The starting design is a nanobody that, as modelled, lies across the strands of a bacterial DUF35 domain-containing protein. All three CDR loops take part, and framework residues meet a target loop alongside the strands. What I call a binding effect, like every structure here, is a prediction from computation and has not been measured.

The target sequence: MAAIYKVSYVVTGEDHPGAILNVDHMPEVGEKVELGRRRFVVVEVFELVPPRGEFHFLHATLAADDE

The starting nanobody: QVQLVESGGGLAKPGGSLRLSCVATGTSYRIILMGWYRQAPGKDRELVAEIFISGTTRYADSVKGRFTISRDDAKNAVYLQMSDLKSEDTAVYYCNIRLIRIDGGIVSLYSYWGQGTRVTVSS

Predicted starting complex, target first:
Amino acid sequence: MAAIYKVSYVVTGEDHPGAILNVDHMPEVGEKVELGRRRFVVVEVFELVPPRGEFHFLHATLAADDE
Amino acid sequence: QVQLVESGGGLAKPGGSLRLSCVATGTSYRIILMGWYRQAPGKDRELVAEIFISGTTRYADSVKGRFTISRDDAKNAVYLQMSDLKSEDTAVYYCNIRLIRIDGGIVSLYSYWGQGTRVTVSS
């Protein structure tokens, strides 16, 4: 069974609701992420808790990707 | 339930200092982000400073070098040291936290706001 990454996305610098998404890869610093019509870049990643089976629980900080 | 208790606001003169405090009660969940926003009359609410559980911080350009944010996770508290205050810093300051609940493999993100503390900077 493939790993499932549960990622909490929190936007730095503004009052944005963020998002929680299941993705099939480990998020990486520099990765582009679209939420709705807006584009962001991952600037920080860390583990929230140890993995449980195939589930990984991560936090990713997003900054606005103006260009 | 979750409550934010803000303190430290008040009246200051230009060039003065104030220290804002905010303590979160009613939760044992991880507080991923703590911060301060402000809203001046006739303006939109704006971020002042924020600090992630990792220690990563961000400041509005208008307060860089004058304000310092810090957190004490043992107390679930966030602080804003305000120095070299200017009349433009006059606003209601709001504490904001974001916490993460992981329960049975379900991840939830919650946001809570304080009721605000007024800061007035005038000669």

Numbering runs sequentially along each chain, without an antibody scheme. CDR1 and CDR2 lie on the target's Phe46 and nearby strands, CDR3 reaches its Ile20, Leu48 and Phe57, and the framework meets its Gly13 and Asp15. Mutations are always in the binder, and each step is compared with the current lead, the best design so far.

We begin with leucine 33 to phenylalanine and isoleucine 102 to tyrosine. Leu33 grazes the target's Val10, while Ile102 packs against its Leu48, Val49 and Phe57. The design scores far below the start, with no reliable placement on the target. One or both rings may be too bulky.

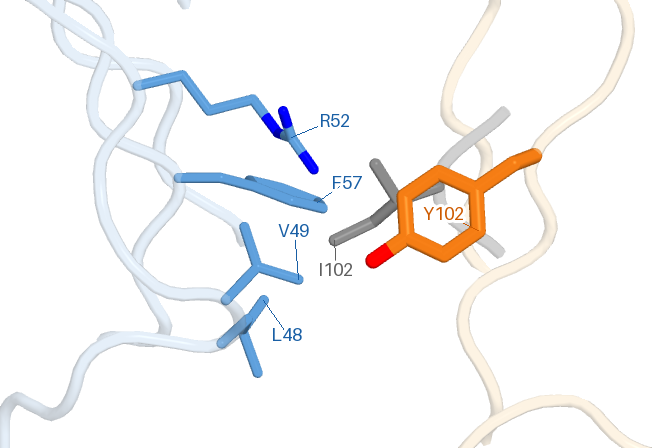
Isoleucine 102 to tyrosine near the target's Leu48, Val49 and Phe57, with the old side chain gray, the new one orange and target residues blue. In every panel, a dashed line is a polar contact in that particular model; the text counts only contacts that most of the models share.

Next come phenylalanine 52 to threonine and isoleucine 53 to alanine, in CDR2. Phe52 covers the target's Val10, Thr12, His59 and Thr61, and Ile53 rests on its Phe46. The modelled interaction gets stronger, making this the current lead. Thr52 makes only light contact and Ala53 keeps Phe46, while the binder's Ile32 and Leu33 settle onto Val10. Less bulk in CDR2 may let CDR1 sit closer.

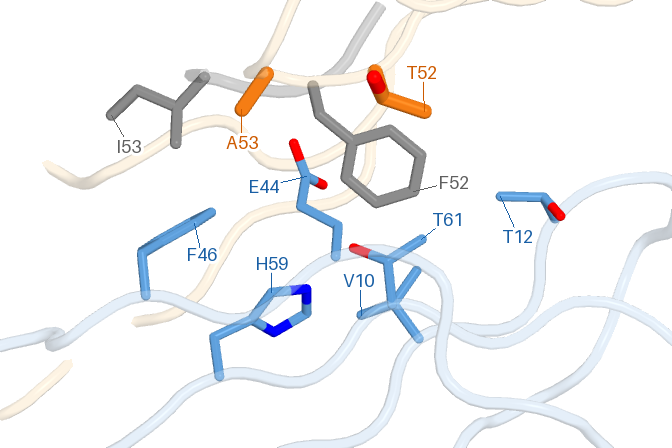
Phenylalanine 52 to threonine and isoleucine 53 to alanine, with the target's Val10, Thr12, Phe46 and His59.

Step three combines threonine 52 to arginine, arginine 58 to tyrosine and arginine 98 to leucine. Thr52 brushes the target's Glu44, Arg58 hydrogen-bonds to its Thr12, and Arg98 to its backbone at Val11, Glu14 and His16. Predicted affinity decreases sharply, and no convincing complex forms. Leucine cannot supply those backbone bonds, though any of the mutations could be responsible.

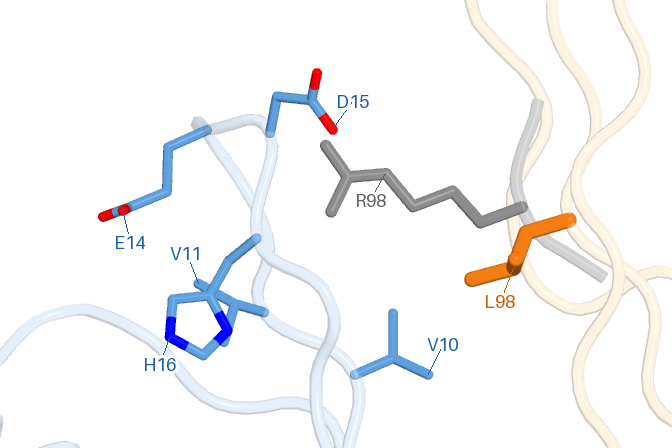
Arginine 98 to leucine, beside the target's Val11, Glu14, Asp15 and His16.

Now take isoleucine 32 to valine and valine 107 to isoleucine. Ile32 touches the target's Val10, Phe46 and His59, and Val107 its Lys6, Ile20 and Phe57. This pair scores above the current lead and replaces it. Val32 keeps the same partners, while Ile107 trades Phe57 for Leu48 and the binder's Ile102 does the reverse. The hydrophobic groups probably fit together better.

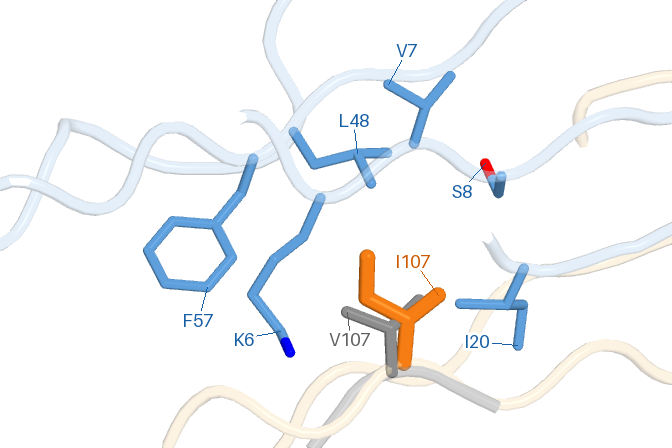
Valine 107 to isoleucine, among the target's Lys6, Ile20, Leu48 and Phe57.

Step five is serine 54 to glutamate with arginine 98 to glutamine. Ser54 bonds to the target's Glu44 through backbone and side chain, and Arg98 to its Val11 and Glu14 backbone. The modelled interaction gets much weaker. Both new residues still pack, but those hydrogen bonds vanish. An acid beside Glu44 and a lost positive charge near the target's acidic loop are both plausible costs.

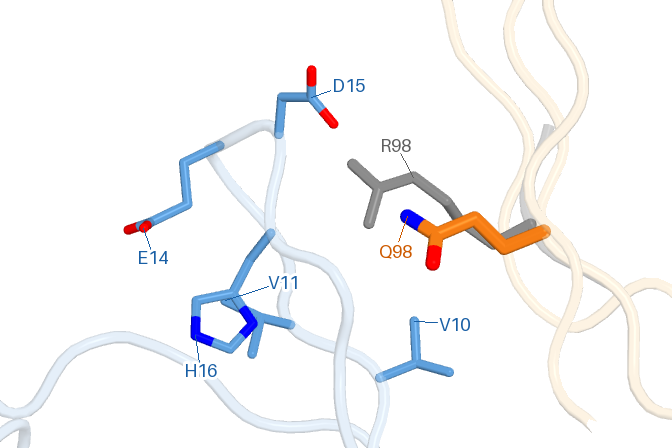
Arginine 98 to glutamine, with the target's Val10, Val11 and Glu14.

Then we have serine 54 to histidine and arginine 58 to asparagine, residues that bond to the target's Glu44 and Thr12, respectively. Predicted affinity is essentially unchanged, so the current lead stays. His54 keeps the backbone bond, the binder's Thr52 adds a bond to Glu44, and Asn58 merely skims the target's Gly13. Neither original side chain appears essential.

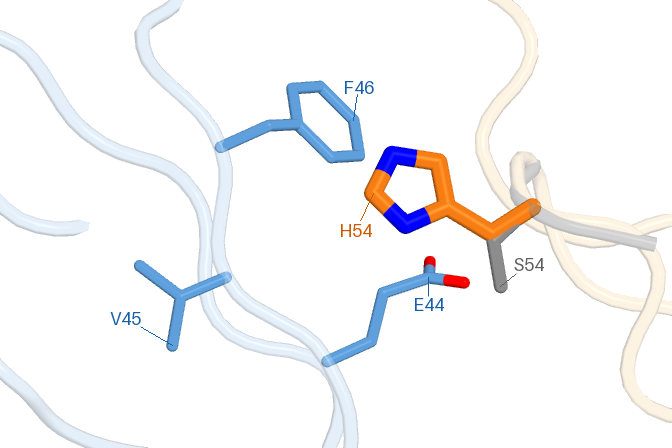
Serine 54 to histidine, next to the target's Glu44 and Phe46.

Consider leucine 33 to glycine with serine 54 to glycine. Leu33 now packs on the target's Val10 and Thr12, while Ser54 holds its Glu44. The result scores well below the current lead. Gly33 loses contact, Gly54 loses its bonds, and the binder's Val32 and Arg98 come off Val10. The likely cost is a gap over that hydrophobic strand residue.

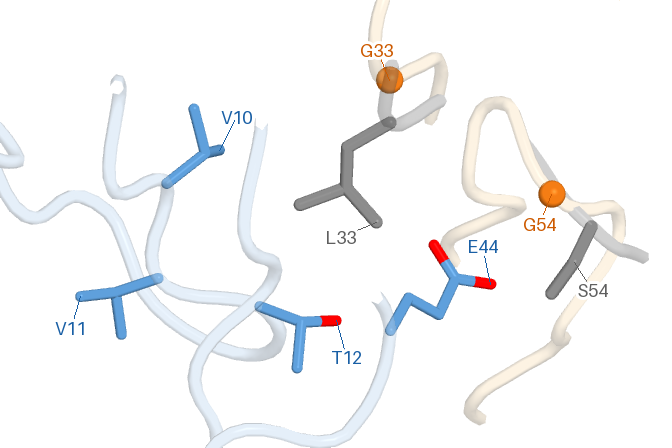
Leucine 33 to glycine and serine 54 to glycine, with the target's Val10, Thr12 and Glu44.

Step eight brings leucine 33 to phenylalanine, alanine 53 to lysine and leucine 109 to histidine. Leu33 covers the target's Val10 and Thr12, Ala53 its Phe46, and Leu109 its Val10, Gly18, Ala19 and Ile20. Predicted affinity decreases greatly. Phe33 touches more of the target, Lys53 keeps Phe46, and His109 bonds to the target's Ser8 but leaves Gly18 and Ala19. Crowding or added polarity may outweigh the new contacts.

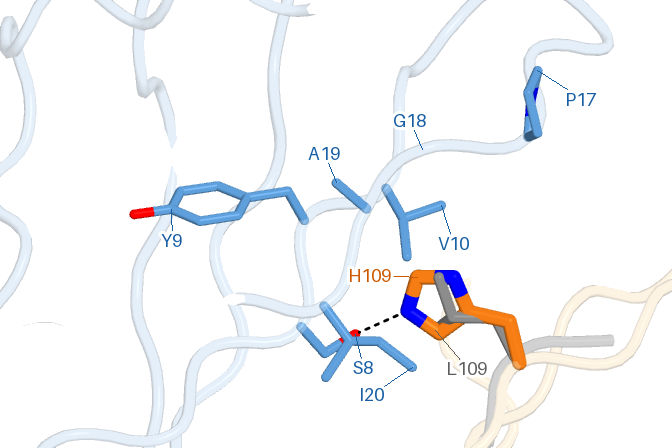
Leucine 109 to histidine, with the target's Ser8, Val10 and Ile20.

We move to leucine 33 to methionine, glutamate 50 to glutamine and isoleucine 100 to valine. Leu33 and Glu50 both touch the target's Thr12, and Ile100 lies on its Leu48 and His59. Here the modelled interaction gets weaker. Met33 keeps its partners, Gln50 bonds to Thr12, Val100 gives up His59, and the binder's Arg98 switches backbone partners. These shifts single out no cause.

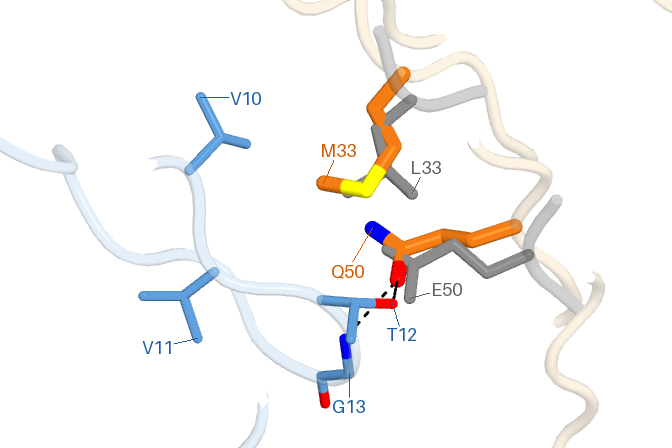
Leucine 33 to methionine and glutamate 50 to glutamine, near the target's Val10, Thr12 and Gly13.

Step ten pairs arginine 30 to phenylalanine with serine 54 to glycine. Arg30 leans on the target's Phe46, and Ser54 bonds to its Glu44. The design scores level with the current lead and is set aside. Phe30 moves to the target's Leu48, and Gly54 keeps the backbone bond. That glycine is tolerated here points toward Leu33 as the costlier loss in step seven.

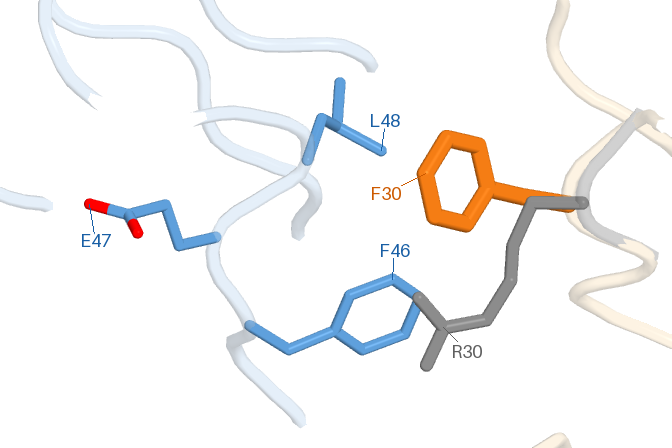
Arginine 30 to phenylalanine, beside the target's Phe46 and Leu48.

Next is leucine 33 to glycine with glycine 105 to threonine. Leu33 sits on the target's Val10 and Thr12, while Gly105 hardly reaches its Lys6 and Phe57. There is a large decrease in predicted affinity. Thr105 gains packing and a backbone bond to Lys6, but Gly33 touches nothing steadily, and the binder's Val32 loses Val10 and the target's Phe46. Again, Leu33 seems to support its neighbor.

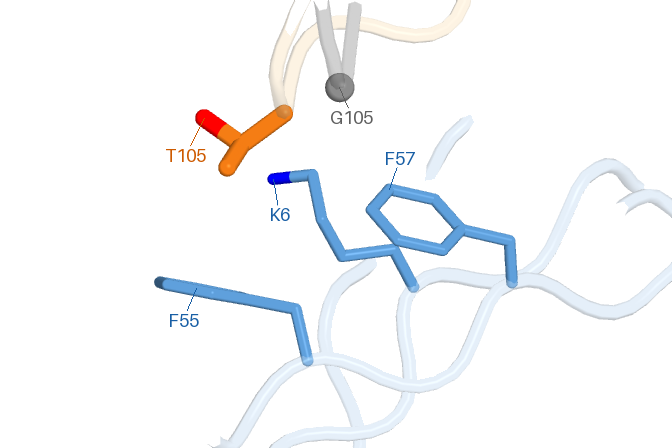
Glycine 105 to threonine, with the target's Lys6, Phe55 and Phe57.

Step twelve makes valine 32 to isoleucine and isoleucine 100 to leucine. Both old residues touch the target's His59, with Val32 also on its Val10 and Phe46, and Ile100 on its Leu48. The modelled interaction gets far weaker. Every partner remains and Leu100 adds the target's Ser8, so the contacts do not explain it. Side-chain shape may matter here.

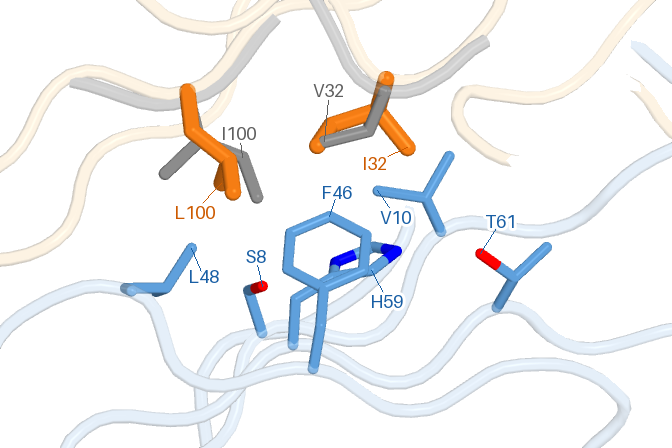
Valine 32 to isoleucine and isoleucine 100 to leucine, around the target's Phe46, Leu48 and His59.

Now come arginine 30 to proline and isoleucine 100 to methionine, replacing residues on the target's Phe46 and on its Leu48 and His59, respectively. This scores far below the current lead, and its position on the target is uncertain. Proline could distort CDR1, or the longer methionine could fit poorly.

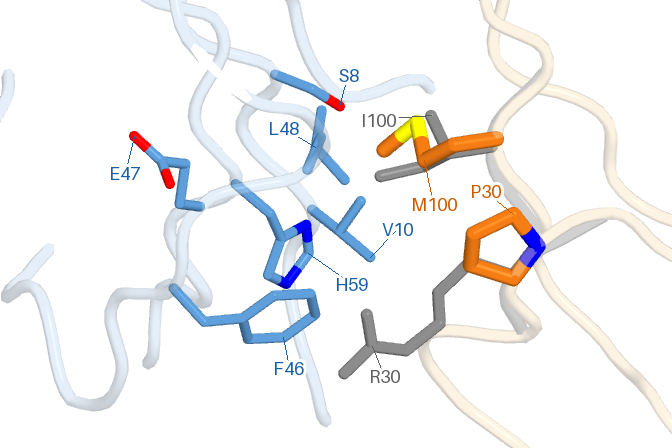
Arginine 30 to proline and isoleucine 100 to methionine, near the target's Phe46, Leu48 and His59.

Step fourteen joins arginine 30 to tyrosine and leucine 109 to glutamate. Arg30 touches the target's Phe46, and Leu109 spans its Val10, Gly18, Ala19 and Ile20. Predicted affinity decreases steeply. Tyr30 bonds to the target's Leu48 backbone, and Glu109 to its Ser8 and Tyr9 backbone, but of Leu109's partners only Ile20 remains. A charge on this nonpolar patch is the likelier problem.

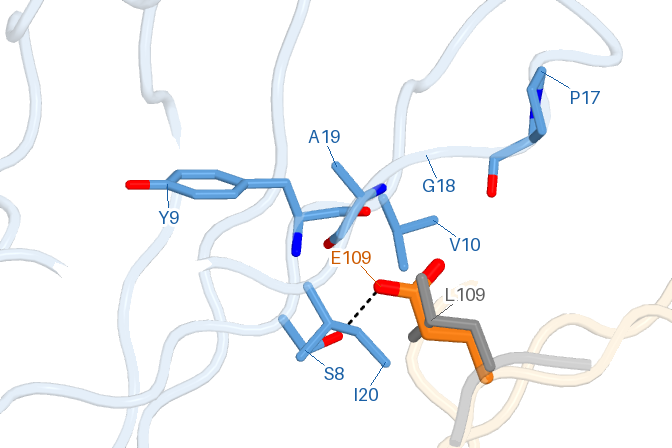
Leucine 109 to glutamate, with the target's Ser8, Tyr9, Val10 and Ile20.

Then come alanine 53 to valine, serine 54 to methionine and isoleucine 107 to valine. The old residues contact the target's Phe46, its Glu44, and its Lys6, Ile20 and Leu48, respectively. The modelled interaction gets weaker. Val53 keeps Phe46, Met54 packs on Glu44 without bonding, and Val107 swaps Leu48 for the target's Phe57. Losing the backbone bond or reversing the mutation at 107 could each contribute.

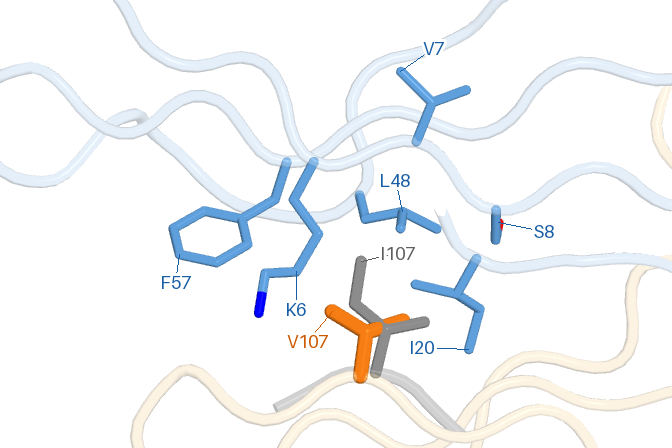
Isoleucine 107 to valine, among the target's Lys6, Ile20, Leu48 and Phe57.

Step sixteen combines threonine 56 to isoleucine, arginine 98 to lysine and isoleucine 100 to valine. Thr56 has no lasting contact, Arg98 bonds to the target's Val11 and Glu14 backbone, and Ile100 touches its Leu48 and His59. Predicted affinity increases, and this becomes the current lead. Lys98 forms a salt bridge with the target's Asp15, whose backbone bonds to the binder's Tyr37. Val100 packs on the target's Ser8 and Leu48, and Ile56 grazes its Val43. The charge pairing may help, though no mutation is isolated.

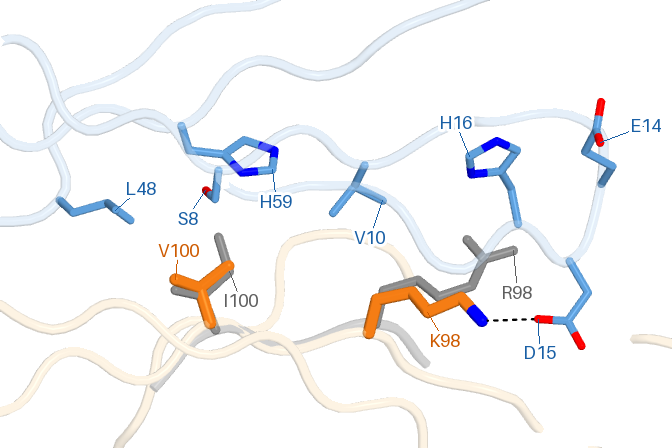
Arginine 98 to lysine and isoleucine 100 to valine, with the target's Ser8, Asp15 and Leu48.

That design is the best overall. It carries the mutations of steps two, four and sixteen, has a confidently modelled interface, and scores far above the start.

Its sequence: QVQLVESGGGLAKPGGSLRLSCVATGTSYRIVLMGWYRQAPGKDRELVAEITASGITRYADSVKGRFTISRDDAKNAVYLQMSDLKSEDTAVYYCNIKLVRIDGGIISLYSYWGQGTRVTVSS

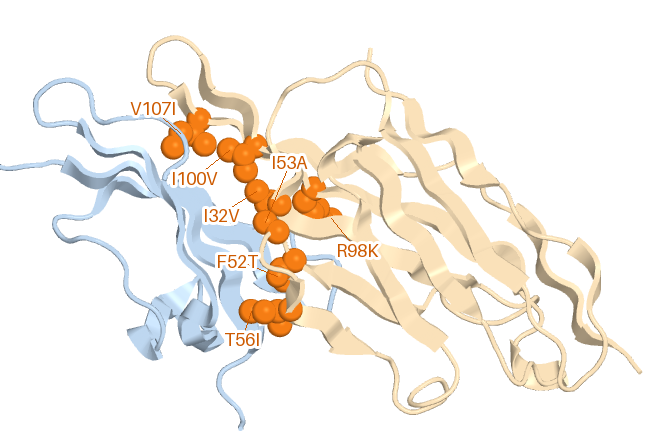
The final complex, target pale blue and binder pale orange, with side chains that differ from the start as orange spheres.

So what does this target want? The predictions favor closely fitted aliphatic side chains over its strands: the binder's Val32 and Leu33 on the target's Val10, Leu109 on its Val10 and Ile20, and Val100, Ile102 and Ile107 around its Leu48 and Phe57. They favor small residues at binder positions 52 and 53, a backbone bond from 54 to the target's Glu44, and a positive charge at 98 near its Asp15, with the framework resting on that loop.

They argue against glycine or a ring at binder position 33, polar residues at 109, longer or differently branched chains at 100, and a neutral residue at 98. Because mutations came in groups, these remain inferences, but extra contacts repeatedly fail to raise predicted affinity when the hydrophobic fit is disturbed.